# Redesigning a minibinder against a bacterial alpha-2-macroglobulin MG10 domain-containing protein

Target sequence: MPELLEDDIRAAGLELRVQRQYYKLTPAEASIEVAGGRGQVLDQRIEKYNREEIPNLGVVESGNLIEIELVIESKNDYEYIVFDDMKAAGCEPVALQSGYGGNEMGAYMELRDESVTFFLTRLARGRHSLSYRLRAEIPGRFSALPTKAAAMYAPELRGNSDELKLRIED

Starting binder: GEEEERKPSKALEIFSDSTLVSIIAISVRFIGDGERFLRDHPDASKEYRRQLIKDIKFHKLFIEVLKKALRERERRRRQ

This is the structural model for those sequences.
């Protein structure tokens, strides 16, 4: 017990594992993609970003765009799973709304001021990914507390990610 | 007997009140979307419809479990 107070919180969970990685996004050259190949233009411009991992105790600048990726590994098929990710306090969500879509797992995302909650009716065995974006705003030193995962009715099915400590500079 | 057999997972104790409220909001939206789907697609696969009905029932019951949990948390803070 005392050892947890001396170090950063570490990931836990046997049946359900959650790994969280923060990435700094930097603009890449924009491009136009043509779907179907018969001269149809799918869209005007598709923004692309380079991703750079932000390590624990990493440094970013105010205004930087950050992507948070949750990699979920599930040992079995499970039902009614919640993932709750507490945002670093110096960051604000970017251009997202609560609802379905924008993720490969079909998770429902509820976006709140201090957290992002994902709900899954079904979680298949295997490896999955969820992501969302923040903008670093307020200079300071912050912790992004671990992502927490739990089954709503399965006994003792839970897991958490590592904590991340982040510094935002002017 | 009716509602006492539905206890929340002990794992839900790791979540804050704000998170429980978020789960309720998710459940309300699921119920609405699910009931609309059942009305709009009466000939959808029998298996899919059966599963969706089961999930809607889960969310309706779970909302009451979460509301009870939130009231109990508030009651305990007042002592």
């Amino acid at each position: 017990m005392p050892e947890l107070l001396e170090d950063d919180i570490r990931a836990a969970g046997l049946e359900l594992r959650v790994q969280r990685q923060y990435y700094k996004l930097t603009p890449a050259e924009a491009s136009i993609e043509v779907a179907g190949g018969r001269g149809q233009v799918l869209d005007q411009r598709i923004e692309k970003y380079n991703r750079e991992e932000i390590p624990n105790l990493g440094v970013v600048e105010s205004g930087n765009l950050i992507e948070i990726e949750l990699v979920i590994e599930s040992k079995n098929d499970y039902e009614y799973i919640v993932f709750d990710d507490m945002k670093a306090a110096g960051c604000e969500p970017v251009a997202l709304q609560s609802g379905y879509g924008g993720n490969e797992m079909g998770a429902y995302m509820e976006l709140r001021d201090e957290s992002v909650t994902f709900f899954l009716t079904r979680l298949a065995r295997g490896r999955h990914s969820l992501s969302y974006r923040l903008r670093a705003e307020i200079p300071g030193r912050f912790s992004a507390l671990p992502t927490k995962a739990a089954a709503m009715y399965a006994p003792e099915l839970r897991g958490n990610s590592d904590e991340l400590k982040l510094r935002i500079e002017d | 007997g009716e509602e006492e057999e539905r206890k929340p997972s002990k794992a839900l104790e790791i979540f804050s009140d704000s998170t429980l409220v978020s789960i309720i909001a998710i459940s309300v939206r699921f119920i609405g979307d699910g009931e609309r789907f059942l009305r709009d697609h009466p000939d959808a696969s029998k298996e899919y419809r059966r599963q969706l009905i089961k999930d809607i029932k889960f969310h309706k019951l779970f909302i009451e479990v979460l509301k009870k949990a939130l009231r109990e948390r508030e009651r305990r803070r007042r002592q």

All structures and binding outcomes here were computed, not measured.

## Phenylalanine 58 to isoleucine

In silico, changing phenylalanine 58 to isoleucine left affinity on par with the incumbent, the starting binder. On the binder's third helix, Phe58 had packed against the target's Tyr80, Met152 and Tyr153. Isoleucine lost Met152, but the binder's Ile23 and Phe62 made new contacts nearby, perhaps compensating. Phe58 stayed.

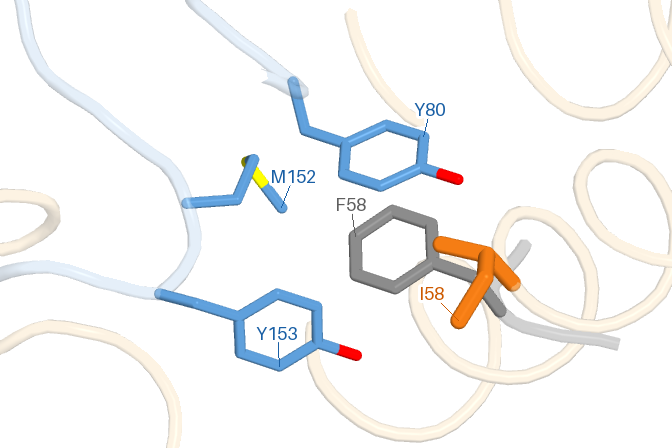
Phenylalanine 58 (gray) to isoleucine (orange), with target Tyr80, Met152 and Tyr153 (blue). Here and below, any dashes link polar atoms that lie close in one sampled model; only those that persist from model to model count as bonds in the text.

## Serine 9 to threonine, phenylalanine 15 to methionine, arginine 29 to valine

Together, these substitutions appeared to disfavor predicted binding. On the first helix, Thr9 traded serine's hydrogen bonds to the target backbone at Ala151, Met152 and Ala154 for packing alone. Loop residue Met15 lost the target's Val82 and Asp84, and Val29, on the second helix, lost a hydrogen bond to its Tyr108. Any of these losses could have mattered.

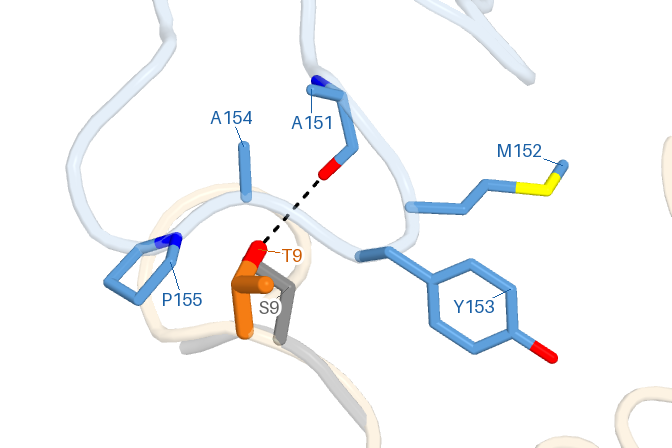
Serine 9 to threonine, with target Ala151 through Pro155.

## Phenylalanine 15 to tyrosine, valine 21 to isoleucine, aspartate 55 to asparagine

Predicted binding after these changes was far worse than the incumbent's, and the complex could not be modelled reliably. Phe15 had rested on the target's Val82, Asp84, Lys148 and Ala150, while Val21 was peripheral. Neutral asparagine could not reproduce Asp55's salt bridge to the target's Arg122, one possible cause.

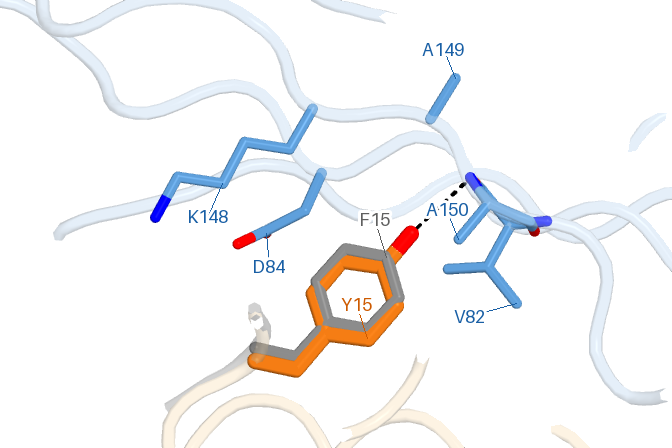
Phenylalanine 15 to tyrosine, with target Val82, Asp84, Lys148 and Ala150.

## Aspartate 33 to valine

The design with aspartate 33 changed to valine roughly matched the incumbent's computed affinity and was not kept. On the second helix, Asp33 had only grazed the target's Tyr100, and valine found no lasting contact.

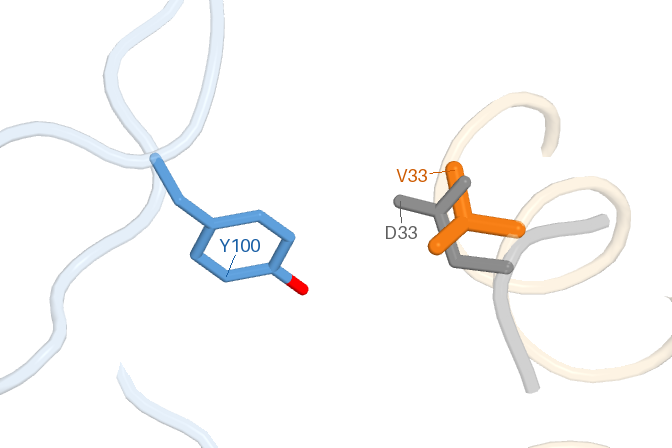
Aspartate 33 to valine, with target Tyr100.

## Alanine 25 to methionine

Taken on its own, alanine 25 to methionine looked neutral in the predictions. Ala25 had skimmed the target's Glu110 and Arg112, and the longer side chain merely brushed Glu110. A new salt bridge from the binder's Lys54 to the target's Glu79 brought no evident gain, and alanine stayed.

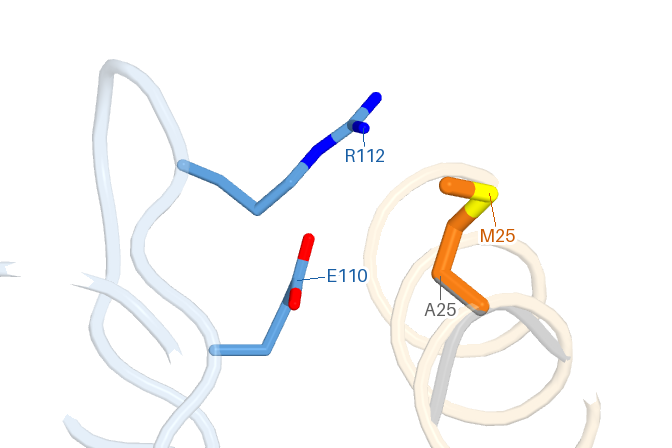
Alanine 25 to methionine, with target Glu110 and Arg112.

## Aspartate 33 to phenylalanine

Modelled binding after changing aspartate 33 to phenylalanine was on par with the incumbent's. Like valine, the ring found no stable partner on the target, so aspartate remained.

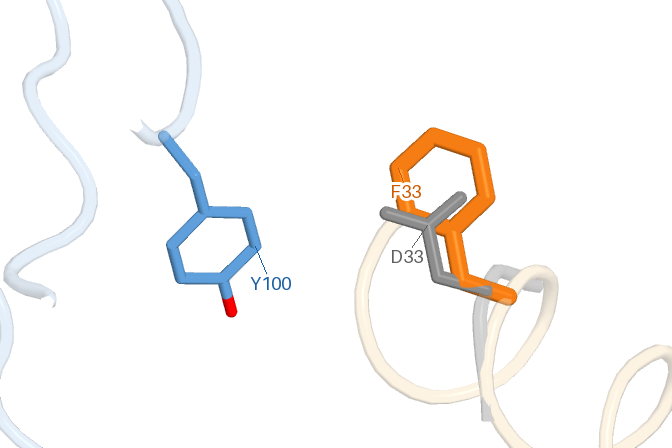
Aspartate 33 to phenylalanine, with target Tyr100.

## Phenylalanine 62 to arginine

In silico, phenylalanine 62 to arginine sharply lowered affinity, leaving no trustworthy pose. From the third helix, Phe62 had packed on the target's Met152 and Tyr153. A charged side chain was probably a poor match for that hydrophobic patch.

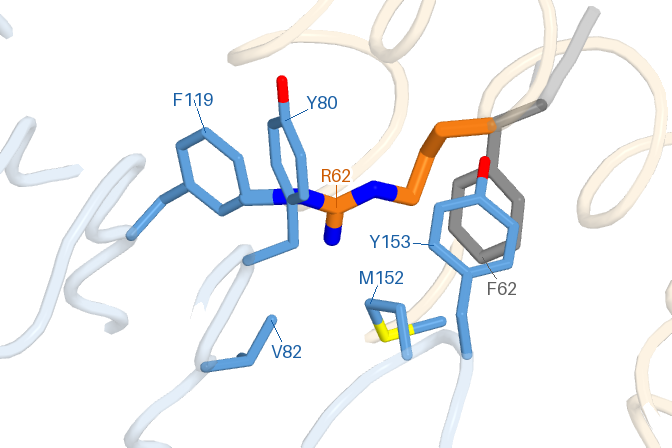
Phenylalanine 62 to arginine, with target Tyr80, Phe119, Met152 and Tyr153.

## Phenylalanine 15 to threonine, threonine 19 to histidine, aspartate 55 to tryptophan

As a set, these substitutions strongly disfavored predicted binding, and the binder's placement became uncertain. They replaced Phe15's broad packing surface, Thr19's hydrogen-bonding hydroxyl at the target's Asp84, and the Asp55 carboxylate that engaged its Tyr80 and Arg122. Their effects could not be separated.

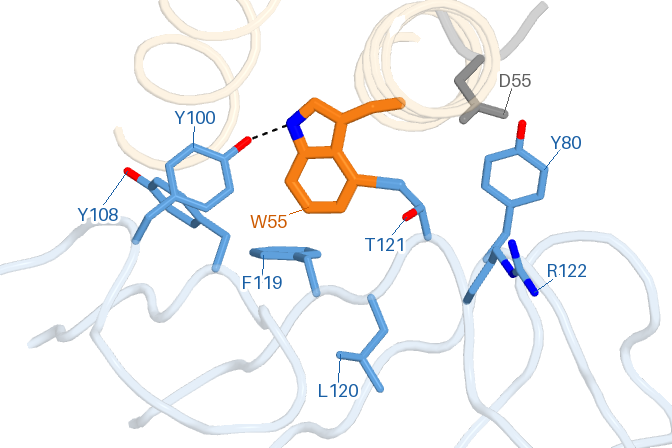
Aspartate 55 to tryptophan, with target Tyr80, Phe119, Thr121 and Arg122.

## Serine 9 to alanine, threonine 19 to asparagine, phenylalanine 58 to threonine

Computed binding after these substitutions was worse than the incumbent's. Asn19 preserved the hydrogen bond to the target's Asp84, but Ala9 lost serine's contacts. Both Thr58 and the binder's Leu12 let go of the target's Met152, suggesting a looser hold on that loop.

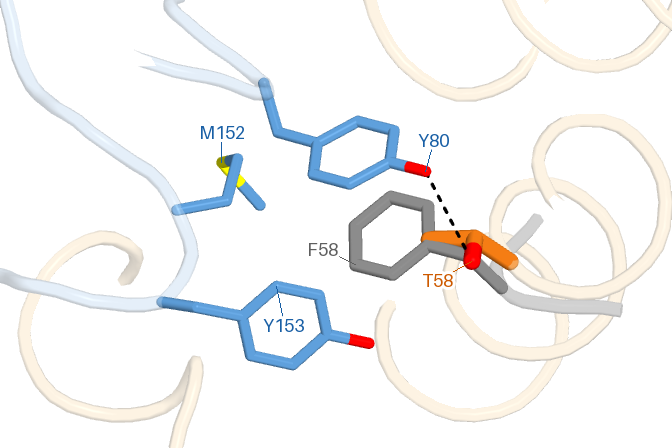
Phenylalanine 58 to threonine, with target Tyr80, Met152 and Tyr153.

## Lysine 7 to leucine, alanine 11 to serine, histidine 41 to asparagine

In silico, this design's affinity improved greatly, and it became the incumbent. Lys7 had only brushed the target's Tyr153, whereas Leu7 packed on Pro155. Ala11 had rested on the target's Arg158, whereas Ser11 hydrogen-bonded to the backbone of Ala151 and Met152. Loop position 41 made no stable contact before or after.

The binder's Ser9 and Leu12 lost some contacts, while its Ile26 and Arg29 gained the target's Met109. A better fit of the first helix against the target loop plausibly helped, though no substitution could be credited alone.

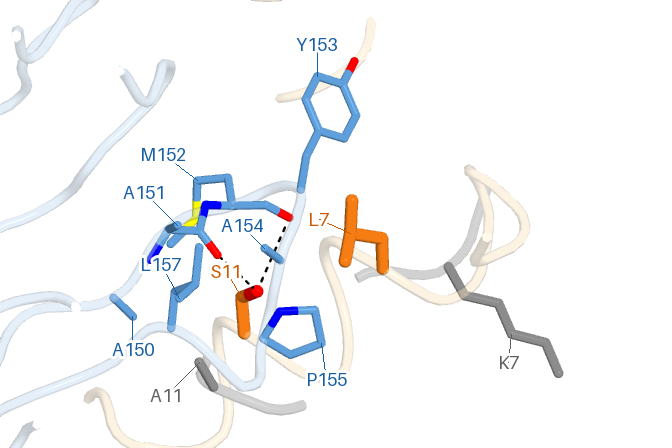
Alanine 11 to serine and lysine 7 to leucine, with target Ala151, Met152, Tyr153 and Pro155.

## Glutamate 4 to aspartate, arginine 29 to glutamate, phenylalanine 58 to leucine

Together, these changes strongly disfavored modelled binding. Position 4 lost only a glancing contact. Arg29 had formed a salt bridge with the target's Glu110 and a hydrogen bond to its Met109 backbone; glutamate lost both and may have been repelled. Leu58 also gave up the target's Phe119 and Met152.

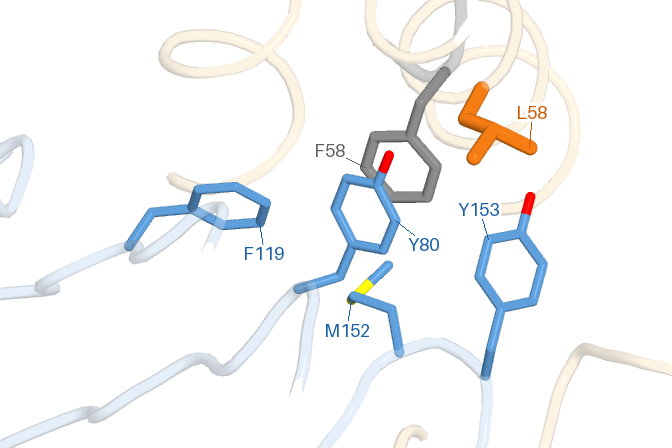
Phenylalanine 58 to leucine, with target Tyr80, Phe119, Met152 and Tyr153.

## Leucine 7 to lysine, isoleucine 26 to alanine, phenylalanine 58 to tryptophan

Predicted binding after these substitutions fell far below the incumbent's. Lys7 no longer packed on the target's Pro155, the small Ala26 missed its Tyr108 and Met109, and Trp58 lost its Phe119 and Met152. The binder's Ser11 also shifted its hydrogen bonding from the target's Ala151 and Met152 to Glu156, so the damage may have been spread across all three helices.

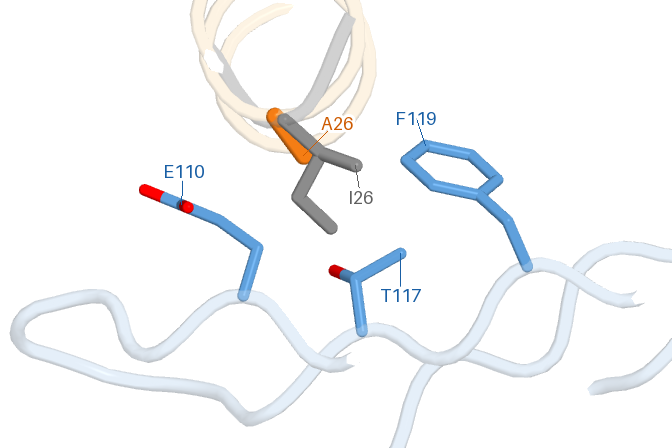
Isoleucine 26 to alanine, with the old binder overlaid on the new pose beside target Glu110, Thr117 and Phe119.

## Leucine 7 to tryptophan

Changing leucine 7 to tryptophan left computed affinity about level with the incumbent's. Tryptophan packed on the target's Met152 and Tyr153 instead of Pro155, apparently an even exchange of hydrophobic contacts. Leucine stayed.

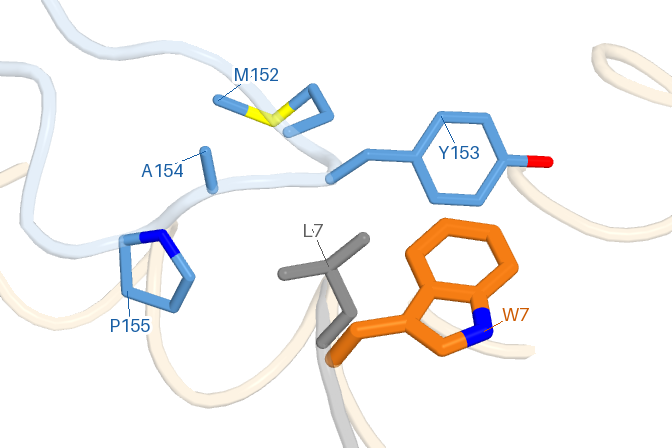
Leucine 7 to tryptophan, with target Met152 through Pro155.

## Aspartate 33 to glutamate

Taken on its own, aspartate 33 to glutamate strongly disfavored predicted binding. In this incumbent, Asp33 hydrogen-bonded to the target's Tyr108, a bond it lacked when valine and phenylalanine were tolerated. The longer glutamate lost it, and the binder's Ile26, Arg29 and Phe30 shed contacts with the target's Tyr108 or Met109. Length seemed to matter once this position was engaged.

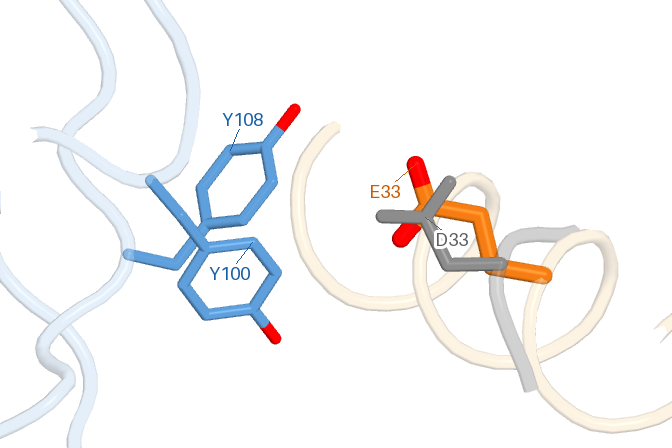
Aspartate 33 to glutamate, with target Tyr100 and Tyr108.

## Glutamate 4 to serine, alanine 25 to threonine, phenylalanine 58 to leucine

Modelled binding after these changes was far worse than the incumbent's. Thr25 gained a hydrogen bond to the target's Arg112, but Ser4 made no lasting contact and Leu58 again lost the target's Phe119 and Met152. The binder's Ile26 and Arg29 also left the target's Met109. The lost packing may have outweighed the new bond.

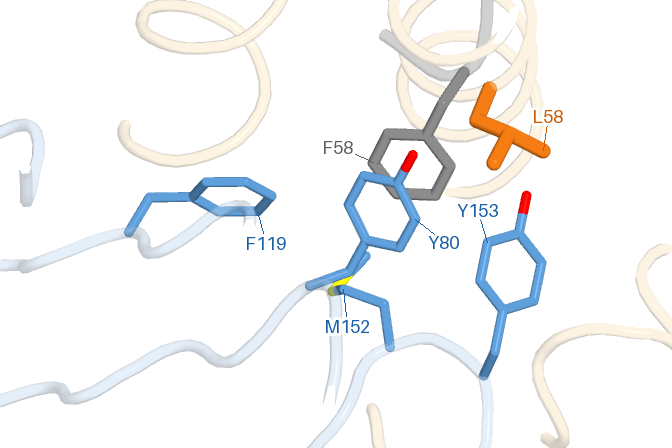
Phenylalanine 58 to leucine, with target Tyr80, Phe119, Met152 and Tyr153.

## Phenylalanine 58 to methionine

In silico, phenylalanine 58 to methionine lowered affinity relative to the incumbent. The ring had spanned the target's Tyr80, Phe119, Met152 and Tyr153, while methionine kept only Tyr80. Isoleucine had been tolerated in the starting binder, so the likely problem was this lost coverage rather than a strict need for a ring.

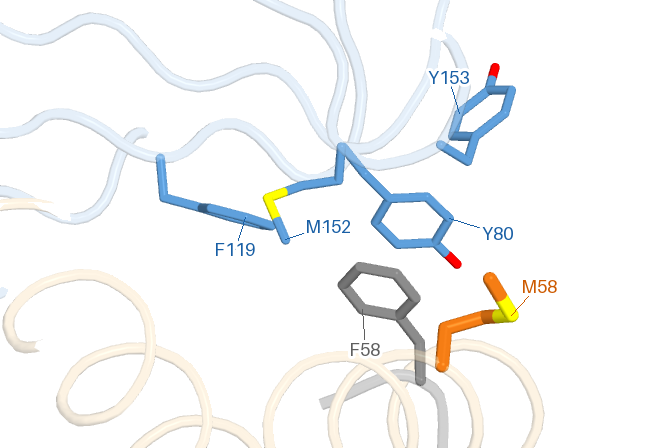
Phenylalanine 58 to methionine, with target Tyr80, Phe119, Met152 and Tyr153.

## Isoleucine 26 to threonine, aspartate 55 to glutamate, phenylalanine 58 to tyrosine

Together, these substitutions strongly disfavored predicted binding and gave no dependable pose. Thr26 and Tyr58 added hydroxyls where nonpolar side chains had packed on the target's Phe119 and its neighbors, and Glu55 lengthened the side chain paired with its Arg122. Any could have been responsible.

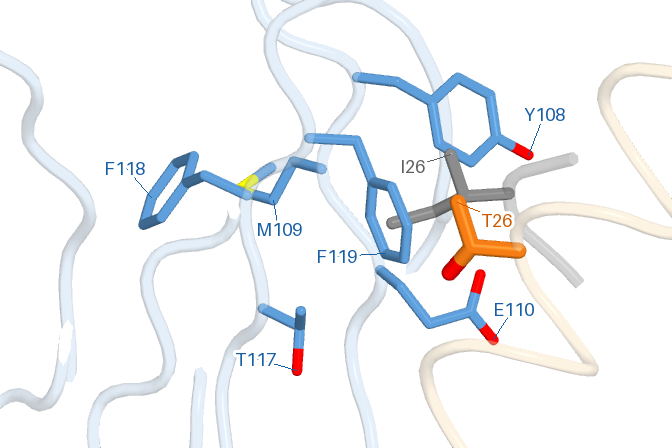
Isoleucine 26 to threonine, with target Tyr108, Met109, Glu110, Thr117 and Phe119.

## Proline 8 to isoleucine

Predicted binding after changing proline 8 to isoleucine was better than the incumbent's, and the substitution was kept. Proline had only grazed the target's Met152. Isoleucine packed on Met152 and Tyr153 and made a backbone-to-backbone hydrogen bond with Met152. Unlike proline, it has a backbone NH to donate, so both backbone and side chain may have helped.

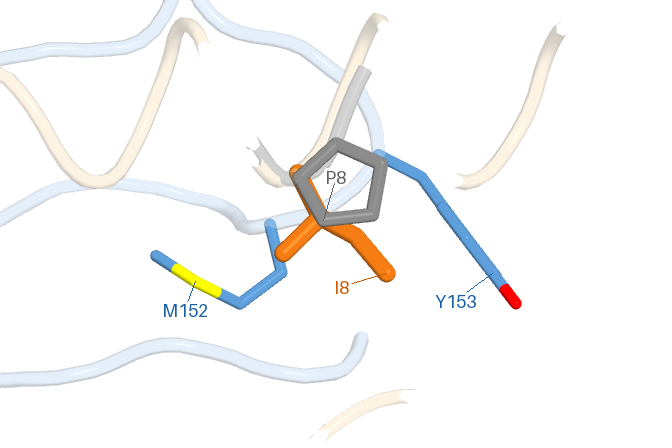
Proline 8 to isoleucine, with target Met152 and Tyr153.

## What the predictions favor

The best design carried Leu7, Ile8, Ser11 and Asn41. It was predicted to bind far better than the starting binder, with a confidently modelled interface.

Final binder: GEEEERLISKSLEIFSDSTLVSIIAISVRFIGDGERFLRDNPDASKEYRRQLIKDIKFHKLFIEVLKKALRERERRRRQ

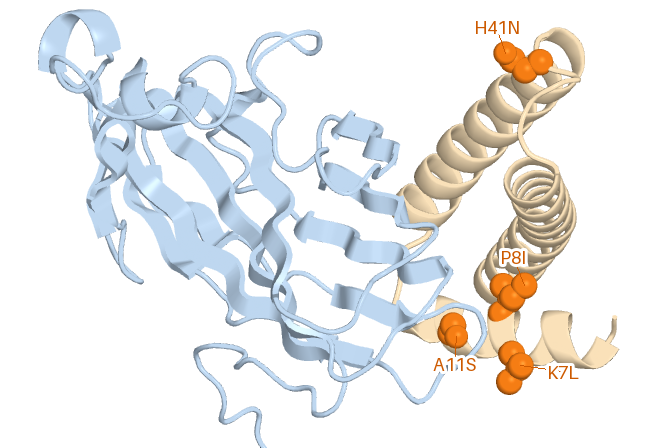
The final complex, with the target pale blue, the binder pale orange and the changed side chains as orange spheres.

Against the target's Met152–Pro155 loop, the predictions favored hydrophobic side chains at binder positions 7 and 8, with a small hydrogen-bonding serine at 11. They favored keeping the binder's Phe58 and Phe62 on the patch around the target's Phe119 and Met152, Phe15 over Val82 and Ala150, and Ile26 across Tyr108 and Phe119. The best design's polar contacts paired binder Thr19 with Asp84, Arg29 with Glu110, Asp33 with Tyr108, and Asp55 with Tyr80 and Arg122. Evidence for positions 11, 15, 19, 26, 29 and 55 came only from combined substitutions.

The clearest changes to avoid were arginine at 62, methionine at 58 and a longer acid at 33 once it had engaged the target. Added bulk that made no firm contact brought no predicted benefit.